# Substitutions in a minibinder against a bacterial HAD family hydrolase

The target is a bacterial HAD family hydrolase.

Target sequence: MRLPYKAVLFDWAYTLVDLVHEDDRAAFVRLTEFLREKEIELPEFDVLFGAYQELFYGLINDSRQTHREACFETVLRHLFFQYGIRIKDRTSWREILTVYYEVIHGVRTVYPDAVETLKAMRDAGMRMGVISNTTNPEFIKDAERHRTGLDQYFEFSLYSSSTPYRKPHPSIFNAAIARLQMNACDILFVGDNLEMDVAGPQGVGISAAWLNRKGSNLTGGIVPDYQISSLSELLQVEPLKV

Starting binder, 68 residues: QPVSDLFEGPPDDEPHPVYVNRADNFIRLFELQAKKAKENGKDPSEYEKNAAELKKKLIDTKKAFGMI

Structure prediction before any mutation:
Amino acid sequence: MRLPYKAVLFDWAYTLVDLVHEDDRAAFVRLTEFLREKEIELPEFDVLFGAYQELFYGLINDSRQTHREACFETVLRHLFFQYGIRIKDRTSWREILTVYYEVIHGVRTVYPDAVETLKAMRDAGMRMGVISNTTNPEFIKDAERHRTGLDQYFEFSLYSSSTPYRKPHPSIFNAAIARLQMNACDILFVGDNLEMDVAGPQGVGISAAWLNRKGSNLTGGIVPDYQISSLSELLQVEPLKV
Amino acid sequence: QPVSDLFEGPPDDEPHPVYVNRADNFIRLFELQAKKAKENGKDPSEYEKNAAELKKKLIDTKKAFGMI
């Protein structure tokens, strides 16, 4: 394998790891059960869950336009503030978030082509990192990365929940360039989303490989530098150019 | 209690991305609630006041650490 790049940056969800099912209602049920076991007073479930949904999905919608991330922890802290829910001496935000995300993350499946590809790239001396748009707190994403066994391949992971802006905003890509200390032209970004993972990195001079696992059509006038249907195609001598 | 207690303030020696992002999200939540109140014919003023207070604190913090 020989790519004309010194580093490869990866998206996380649906690129390296399959997010099979996330059920926020089930996670919120478990969260409220945990809080009641800690003798914390709560409003009626439907009142609290409805308020959560309105705030969180409102922020998610806003984030698509402003590129400012919708951080779940902050929504939950805000909700607790508004309903006078106090956790002092009974639990911690770390415990609360862990309980919630154990349900949300459930079972994660690493794509078989991800492990093969990452190992081959490491053996070839390729520098690698992750840029992930996520509403999750950083420690939750770090635990997920560790549990998958993939953290050994990456020098760093940048999460939009810990940066001022999410993909496709240029600042998160510029932060990665600064971490790598190399020219943008020496970097390849690999991901499944045309706007976030192709147009975004191209806007700062990073080449982009669109991972099209589902055989979707190109949209929005976005033209990737490479189009691949599996990560193992990156290991070929000449990846398919668009 | 002051709304600014929601995010505990910046690190002693510099703001960092987690603090900025968290503060921004609190501001955005109050702004979303103010917008919703206006749309429903309800008084948005407490939400607007809380958003403005957090915005000022965040701007003052960024200036103190040379971020803007």
């Amino acid at each position: 394998m020989r790519l004309p790049y010194k580093a490869v940056l990866f998206d996380w969800a649906y690129t390296l790891v399959d997010l099979v099912h996330e059920d926020d209602r089930a996670a919120f049920v478990r969260l409220t059960e945990f809080l009641r076991e800690k003798e914390i007073e709560l409003p009626e479930f439907d009142v609290l869950f409805g308020a959560y949904q309105e705030l969180f999905y409102g922020l998610i919608n806003d984030s698509r336009q402003t590129h400012r991330e919708a951080c779940f922890e902050t929504v939950l802290r805000h909700l607790f503030f508004q309903y006078g829910i106090r956790i002092k001496d009974r639990t911690s935000w770390r415990e609360i978030l862990t309980v919630y995300y154990e349900v949300i993350h459930g079972v994660r499946t690493v794509y078989p082509d991800a492990v093969e590809t990452l190992k081959a790239m490491r053996d070839a001396g390729m520098r690698m990192g992750v840029i992930s748009n996520t509403t999750n707190p950083e420690f939750i994403k770090d635990a997920e990365r560790h549990r998958t066994g993939l953290d050994q391949y990456f020098e760093f992971s940048l999460y939009s929940s810990s940066t001022p802006y999410r993909k496709p905003h240029p600042s998160i890509f510029n932060a990665a360039i600064a971490r790598l200390q190399m020219n943008a032209c020496d970097i390849l970004f690999v991901g499944d989303n045309l706007e976030m993972d192709v147009a975004g990195p191209q806007g700062v001079g990073i080449s982009a490989a669109w991972l099209n696992r589902k055989g979707s059509n190109l949209t929005g006038g976005i033209v990737p530098d490479y189009q691949i249907s599996s990560l193992s195609e990156l290991l070929q001598v000449e990846p398919l150019k668009v | 209690q002051p709304v600014s207690d929601l995010f505990e303030g910046p690190p002693d020696d510099e703001p960092h991305p987690v603090y900025v992002n968290r503060a921004d999200n609190f501001i955005r939540l109050f702004e979303l609630q103010a917008k919703k109140a206006k749309e429903n014919g309800k008084d948005p003023s407490e939400y607007e006041k809380n958003a403005a207070e957090l915005k000022k604190k965040l701007i003052d913090t960024k200036k103190a650490f040379g971020m803007i």

All structures and binding effects described here are computed predictions, not measurements.

1. The first trial makes Leu6→Lys + Lys36→Leu + Tyr47→Gln in the starting binder. Leu6, in helix 1, rests against target Phe81; Lys36, in helix 2, forms a salt bridge with target Glu54; and Tyr47, in helix 3, only grazes target Gln82. Computed binding goes down, so the starting design remains the current lead. Each new side chain keeps the same neighbour, but Leu36 cannot pair with a carboxylate, and Lys6 brings a charge to an aromatic contact. Either could account for the loss.

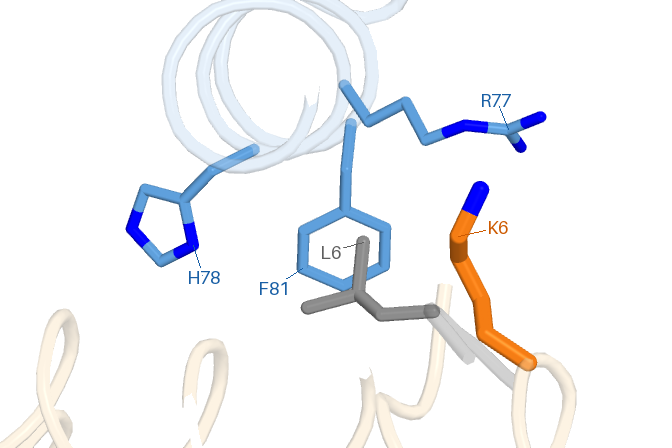
Leu6→Lys, with the old side chain in gray, the new one in orange, and target Arg77, His78 and Phe81 in blue. The close-ups each come from a single predicted structure, whose polar contacts are dashed; the discussion ignores those that don't recur across predictions.

2. Phe26→Met replaces a helix 2 ring that lies across target Thr74, Arg77 and His78. The variant scores about level with the current lead and is not kept. Methionine reaches Thr74 and Arg77 but not His78, while binder Arg22 comes up against target Glu73. An aromatic ring appears to be dispensable here.

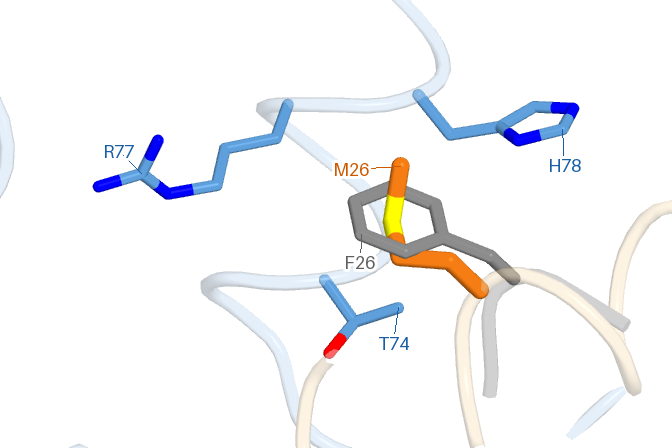
Phe26→Met beside target Thr74, Arg77 and His78.

3. Asp24→Tyr + Asn25→His + Phe26→Tyr changes consecutive residues in helix 2. Asp24 is marginally in contact with target Arg68, Asn25 sits against target Thr74, and Phe26 covers target Thr74, Arg77 and His78. The combination is inferior by the score and is dropped. Tyr24 now leans on Arg68, His25 meets target Cys71 as well as Thr74, and Tyr26 keeps the phenylalanine's partners. These contacts do not explain the decline, though bulky rings at 24 and 25 may suit this target loop less well than short polar groups.

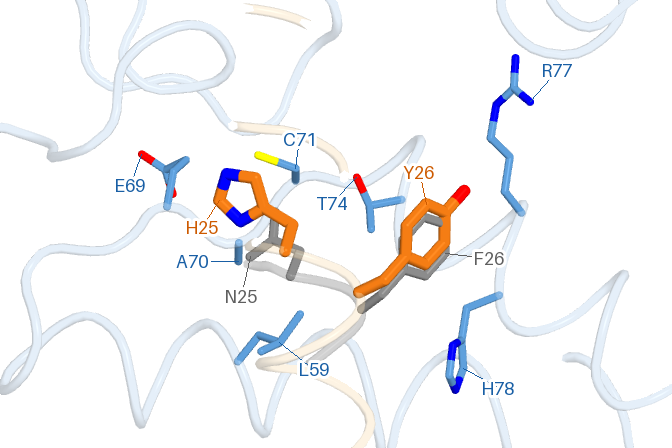
Asn25→His + Phe26→Tyr among target residues including Cys71, Thr74, Arg77 and His78.

4. In Pro17→Ile + Phe26→Tyr + Glu31→Gln, all within helix 2, the only old residue with steady contacts is Phe26, on target Thr74, Arg77 and His78. Computed binding goes up, and this variant becomes the current lead. Ile17 settles against the target loop at Ser162, Thr163 and Pro164, whereas Tyr26 has the same neighbours as before and Gln31 stays off the interface. Binder Asn21 gains a hydrogen bond to the backbone of target Thr163, and binder Asn25 bonds to that of target Cys71 and meets target Leu59. The new nonpolar contact at 17 is a plausible cause, but the trial does not separate the substitutions.

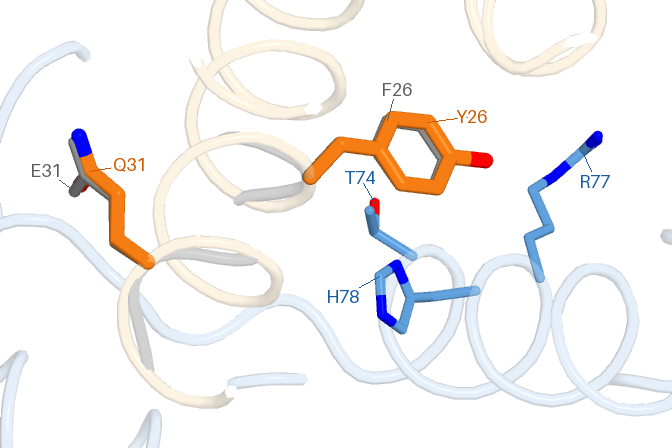
Phe26→Tyr + Glu31→Gln, shown with target Thr74, Arg77 and His78.

5. Ile17→Asn puts a polar side chain of similar size where isoleucine meets target Ser162, Thr163 and Pro164. It is expected to reduce affinity, so Ile17 stays. Asn17 only brushes Ser162, and farther along the helix binder Arg22, Asp24 and Asn25 lose packing against target Thr74, Arg68 and Leu59, respectively. This suggests that a hydrophobic residue at 17 helps seat the helix beyond its own patch.

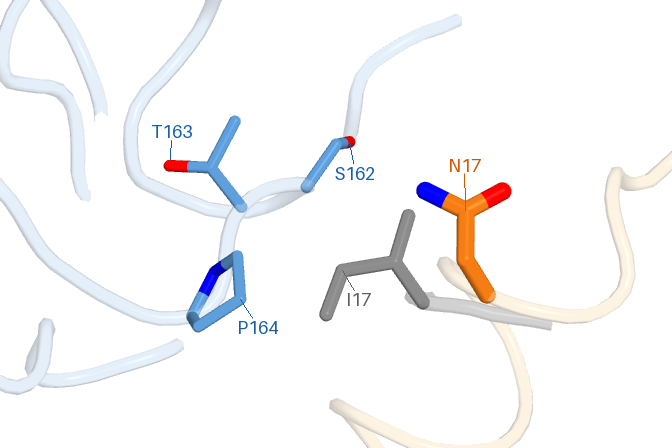
Ile17→Asn next to target Ser162, Thr163 and Pro164.

6. Ala23→Ile enlarges a helix 2 residue that has no consistent contact with the target. The variant scores above the current lead and replaces it. Ile23 does not engage the target either. Elsewhere, binder Arg22 forms a salt bridge with target Glu73, and binder Asp5 takes over from Val3 against target Phe81. The effect is presumably indirect, perhaps through the way the binder's own helices fit together.

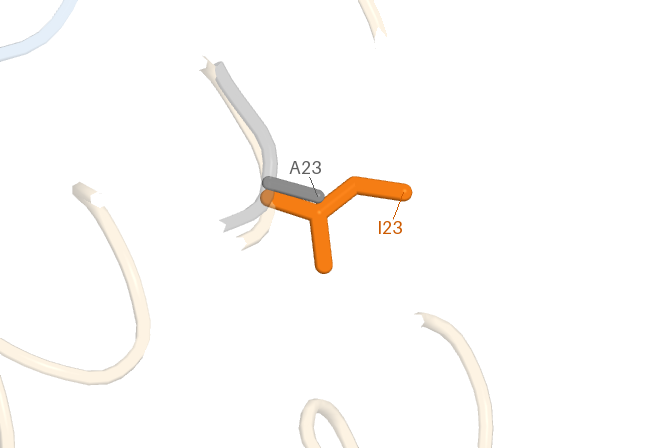
Ala23→Ile, with no target residue near enough to be drawn.

7. Leu29→Phe alters the middle of helix 2, where leucine nestles among target Leu55, Leu59, Val75 and His78. The substitution is predicted to be tolerated, without clear gain, and Leu29 is retained. The ring additionally reaches target Ala70 and Thr74, and binder Leu6 and Glu8 make backbone hydrogen bonds to target Arg77. However, binder Ile17 leaves the target's Ser162–Pro164 loop, so gains in one place may be offset in another.

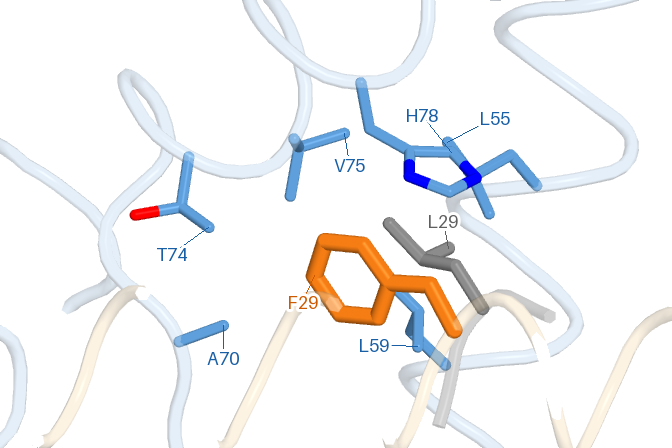
Leu29→Phe amid target Leu55, Leu59, Ala70, Thr74, Val75 and His78.

8. Asp24→Glu lengthens a helix 2 side chain that both lies against target Arg68 and forms a salt bridge with it. This is predicted to be damaging, and Asp24 stays. Glu24 preserves the salt bridge but not the packing. Binder Ile17 also loses target Ser162 and Thr163, and binder Asn21 loses its hydrogen bond to the backbone of target Ser161. With the charge unchanged, the likely problem is reach: the extra methylene may shift this end of the helix.

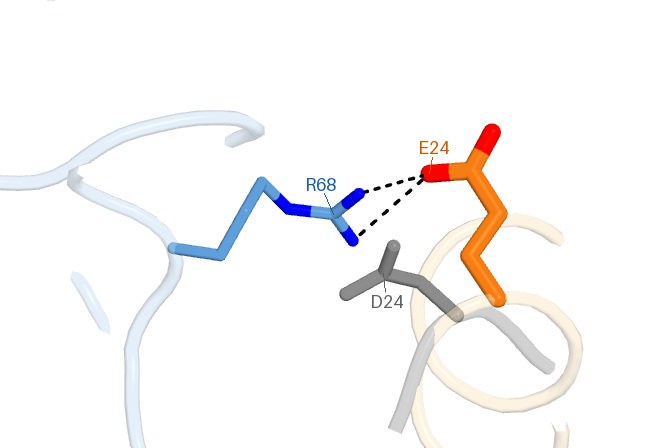
Asp24→Glu opposite target Arg68.

9. Asp5→Trp + Leu6→Trp + Asn25→Val involves helices 1 and 2. Asp5 and Leu6 both touch target Phe81, and Asp5 pairs with target Arg86. Asn25 fits against target Leu59, Cys71 and Thr74 and hydrogen-bonds to the backbone of Glu69 and Cys71. Computed binding goes down sharply, and none of the substitutions is kept. Trp5 has no stable partner on the target, Trp6 remains on Phe81, and Val25 touches Cys71 and Thr74 without the hydrogen bonds. Binder Asn21 also loses its bond to target Ser161. The lost polar interactions probably matter, although no single substitution can be blamed.

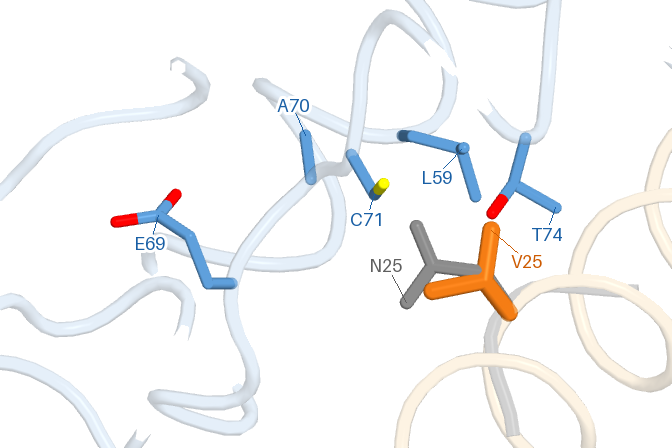
Asn25→Val with target Leu59, Glu69, Ala70, Cys71 and Thr74.

10. Pro10→Val falls in the loop after helix 1, where proline makes no lasting target contact. The variant is superior by the score and is carried forward as the current lead. Val10 only skims target Arg77, but the backbone of binder Glu8 now hydrogen-bonds to that arginine, while binder Arg22 loses contact with target Thr74. Removing the proline ring may free the loop to present its backbone to Arg77.

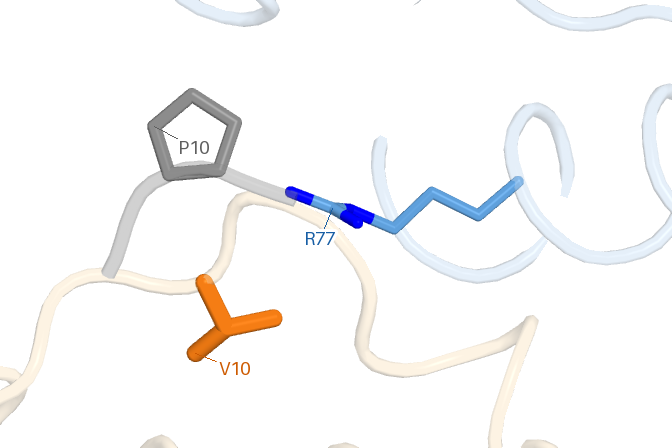
Pro10→Val near target Arg77, with the old binder superimposed on the new pose.

11. Tyr26→Ser removes the helix 2 ring that spans target Thr74, Arg77 and His78. Computed binding is essentially unchanged, and the current lead keeps Tyr26. Serine makes only glancing contact with Thr74 and His78, while binder Leu6 picks up His78 and a backbone hydrogen bond to Arg77. As with methionine earlier, either the ring contributes little or neighbouring residues compensate for it.

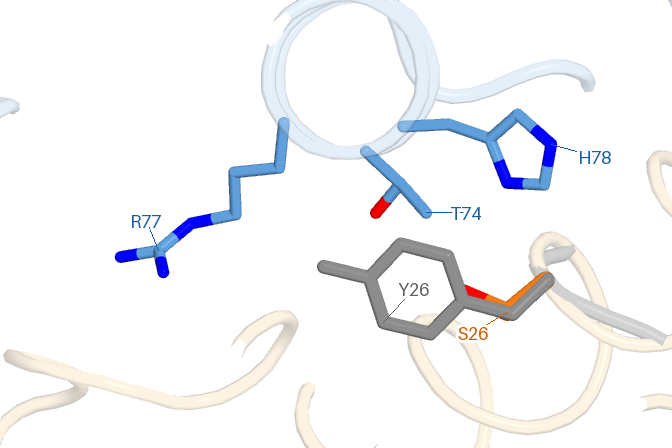
Tyr26→Ser facing target Thr74, Arg77 and His78.

12. Asn21→Thr exchanges a helix 2 amide that hydrogen-bonds to the backbone of target Ser161 and Thr163. The variant scores below the current lead and is set aside. Thr21 lacks those bonds and hardly reaches target Thr163 and Pro164. Binder Ile17 loses target Ser162 and Thr163, and binder Asp24 loses its packing against target Arg68. The shorter, branched threonine seems unable to reproduce the amide's hold on this loop.

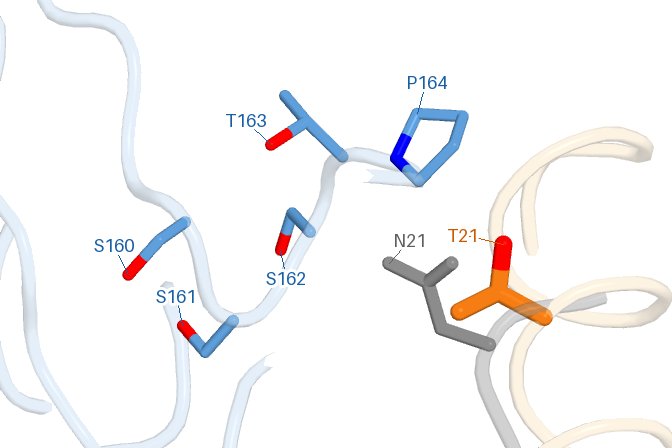
Asn21→Thr alongside the target loop from Ser160 to Pro164.

13. Phe30→Leu trims a helix 2 residue that contacts target His78 and Phe81. The substitution is expected to reduce affinity and is not adopted. Leu30 keeps His78 but falls short of Phe81, and a new backbone hydrogen bond from binder Gly9 to target Arg77 apparently does not make up the difference. In contrast to position 26, the ring here seems to matter, probably for its aromatic contact with Phe81.

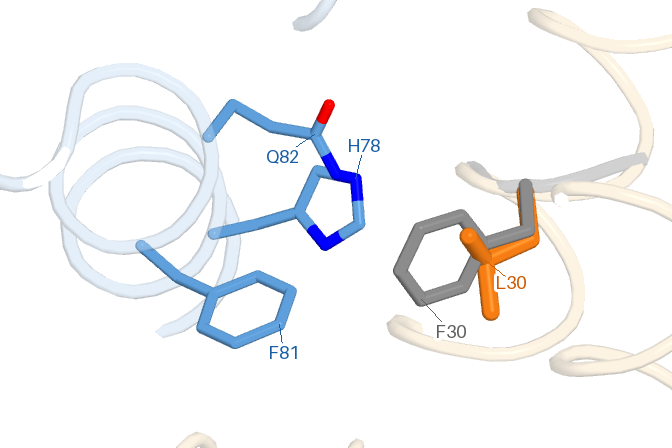
Phe30→Leu with target His78, Phe81 and Gln82.

14. Glu8→Asp shortens a loop residue whose side chain pairs with target Arg86 and whose backbone bonds to target Arg77. The score hardly moves, so Glu8 remains. Asp8 keeps the backbone bond but gives up the salt bridge, and binder Asp5 pairs with Arg86 instead. Nearby acidic residues appear able to stand in for each other here.

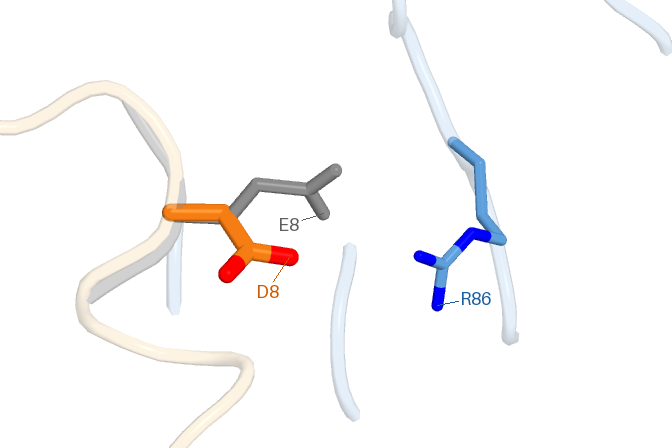
Glu8→Asp and target Arg86.

15. Leu6→Ile changes the branching of a helix 1 side chain that rests on target Phe81. It is predicted to be neutral, and the current lead stands. Ile6 touches target His78 as well as Phe81, binder Gly9 makes a backbone bond to target Arg77, and binder Arg22 regains target Thr74. Either aliphatic side chain seems adequate, and the added contacts bring no evident benefit.

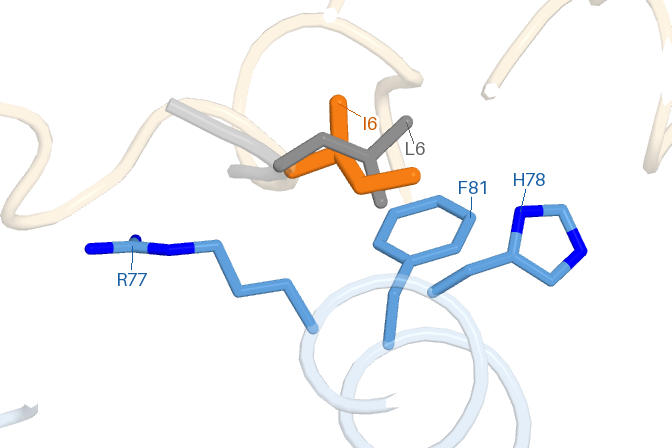
Leu6→Ile beside target Arg77, His78 and Phe81.

The best design overall comes from trial 10 and carries Pro10→Val + Pro17→Ile + Ala23→Ile + Phe26→Tyr + Glu31→Gln. It scores far above the start, and its interface is predicted with confidence.

Final sequence: QPVSDLFEGVPDDEPHIVYVNRIDNYIRLFQLQAKKAKENGKDPSEYEKNAAELKKKLIDTKKAFGMI

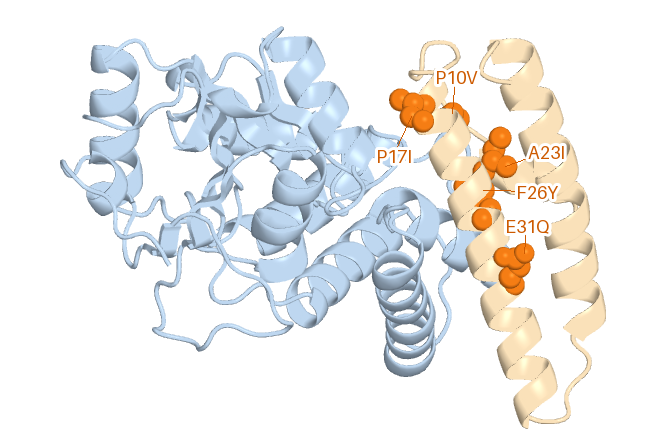
The whole final complex, with the target in pale blue, the binder in pale orange, and side chains that differ from the start as orange spheres.

Against this target, the predictions favor an interface carried mainly by binder helix 2. Its early turns want a hydrophobic Ile17 against the target's Ser162–Pro164 loop, an Asn21 amide bonded to target backbone, and the short acid Asp24 against target Arg68. Asn25 also bonds to target backbone and looks worth keeping, though it is only changed in combination. Farther along, leucine or phenylalanine at 29 fills the hydrophobic patch around target Leu55, Leu59 and Val75, and an aromatic Phe30 reaches target Phe81. Binder Arg28 and Lys36 pair with target Asp62 and Glu54, and binder Gln33 bonds to target His78 and Gln82, but none is tested alone.

Around this core, the predictions favor an aliphatic residue at binder position 6, valine over proline at 10, and isoleucine over alanine at 23. Position 26 is permissive, and position 8 accepts either acid. The changes to avoid are making 17 polar, lengthening the acid at 24, removing the ring at 30, and giving up the amides that bond to the target's backbone.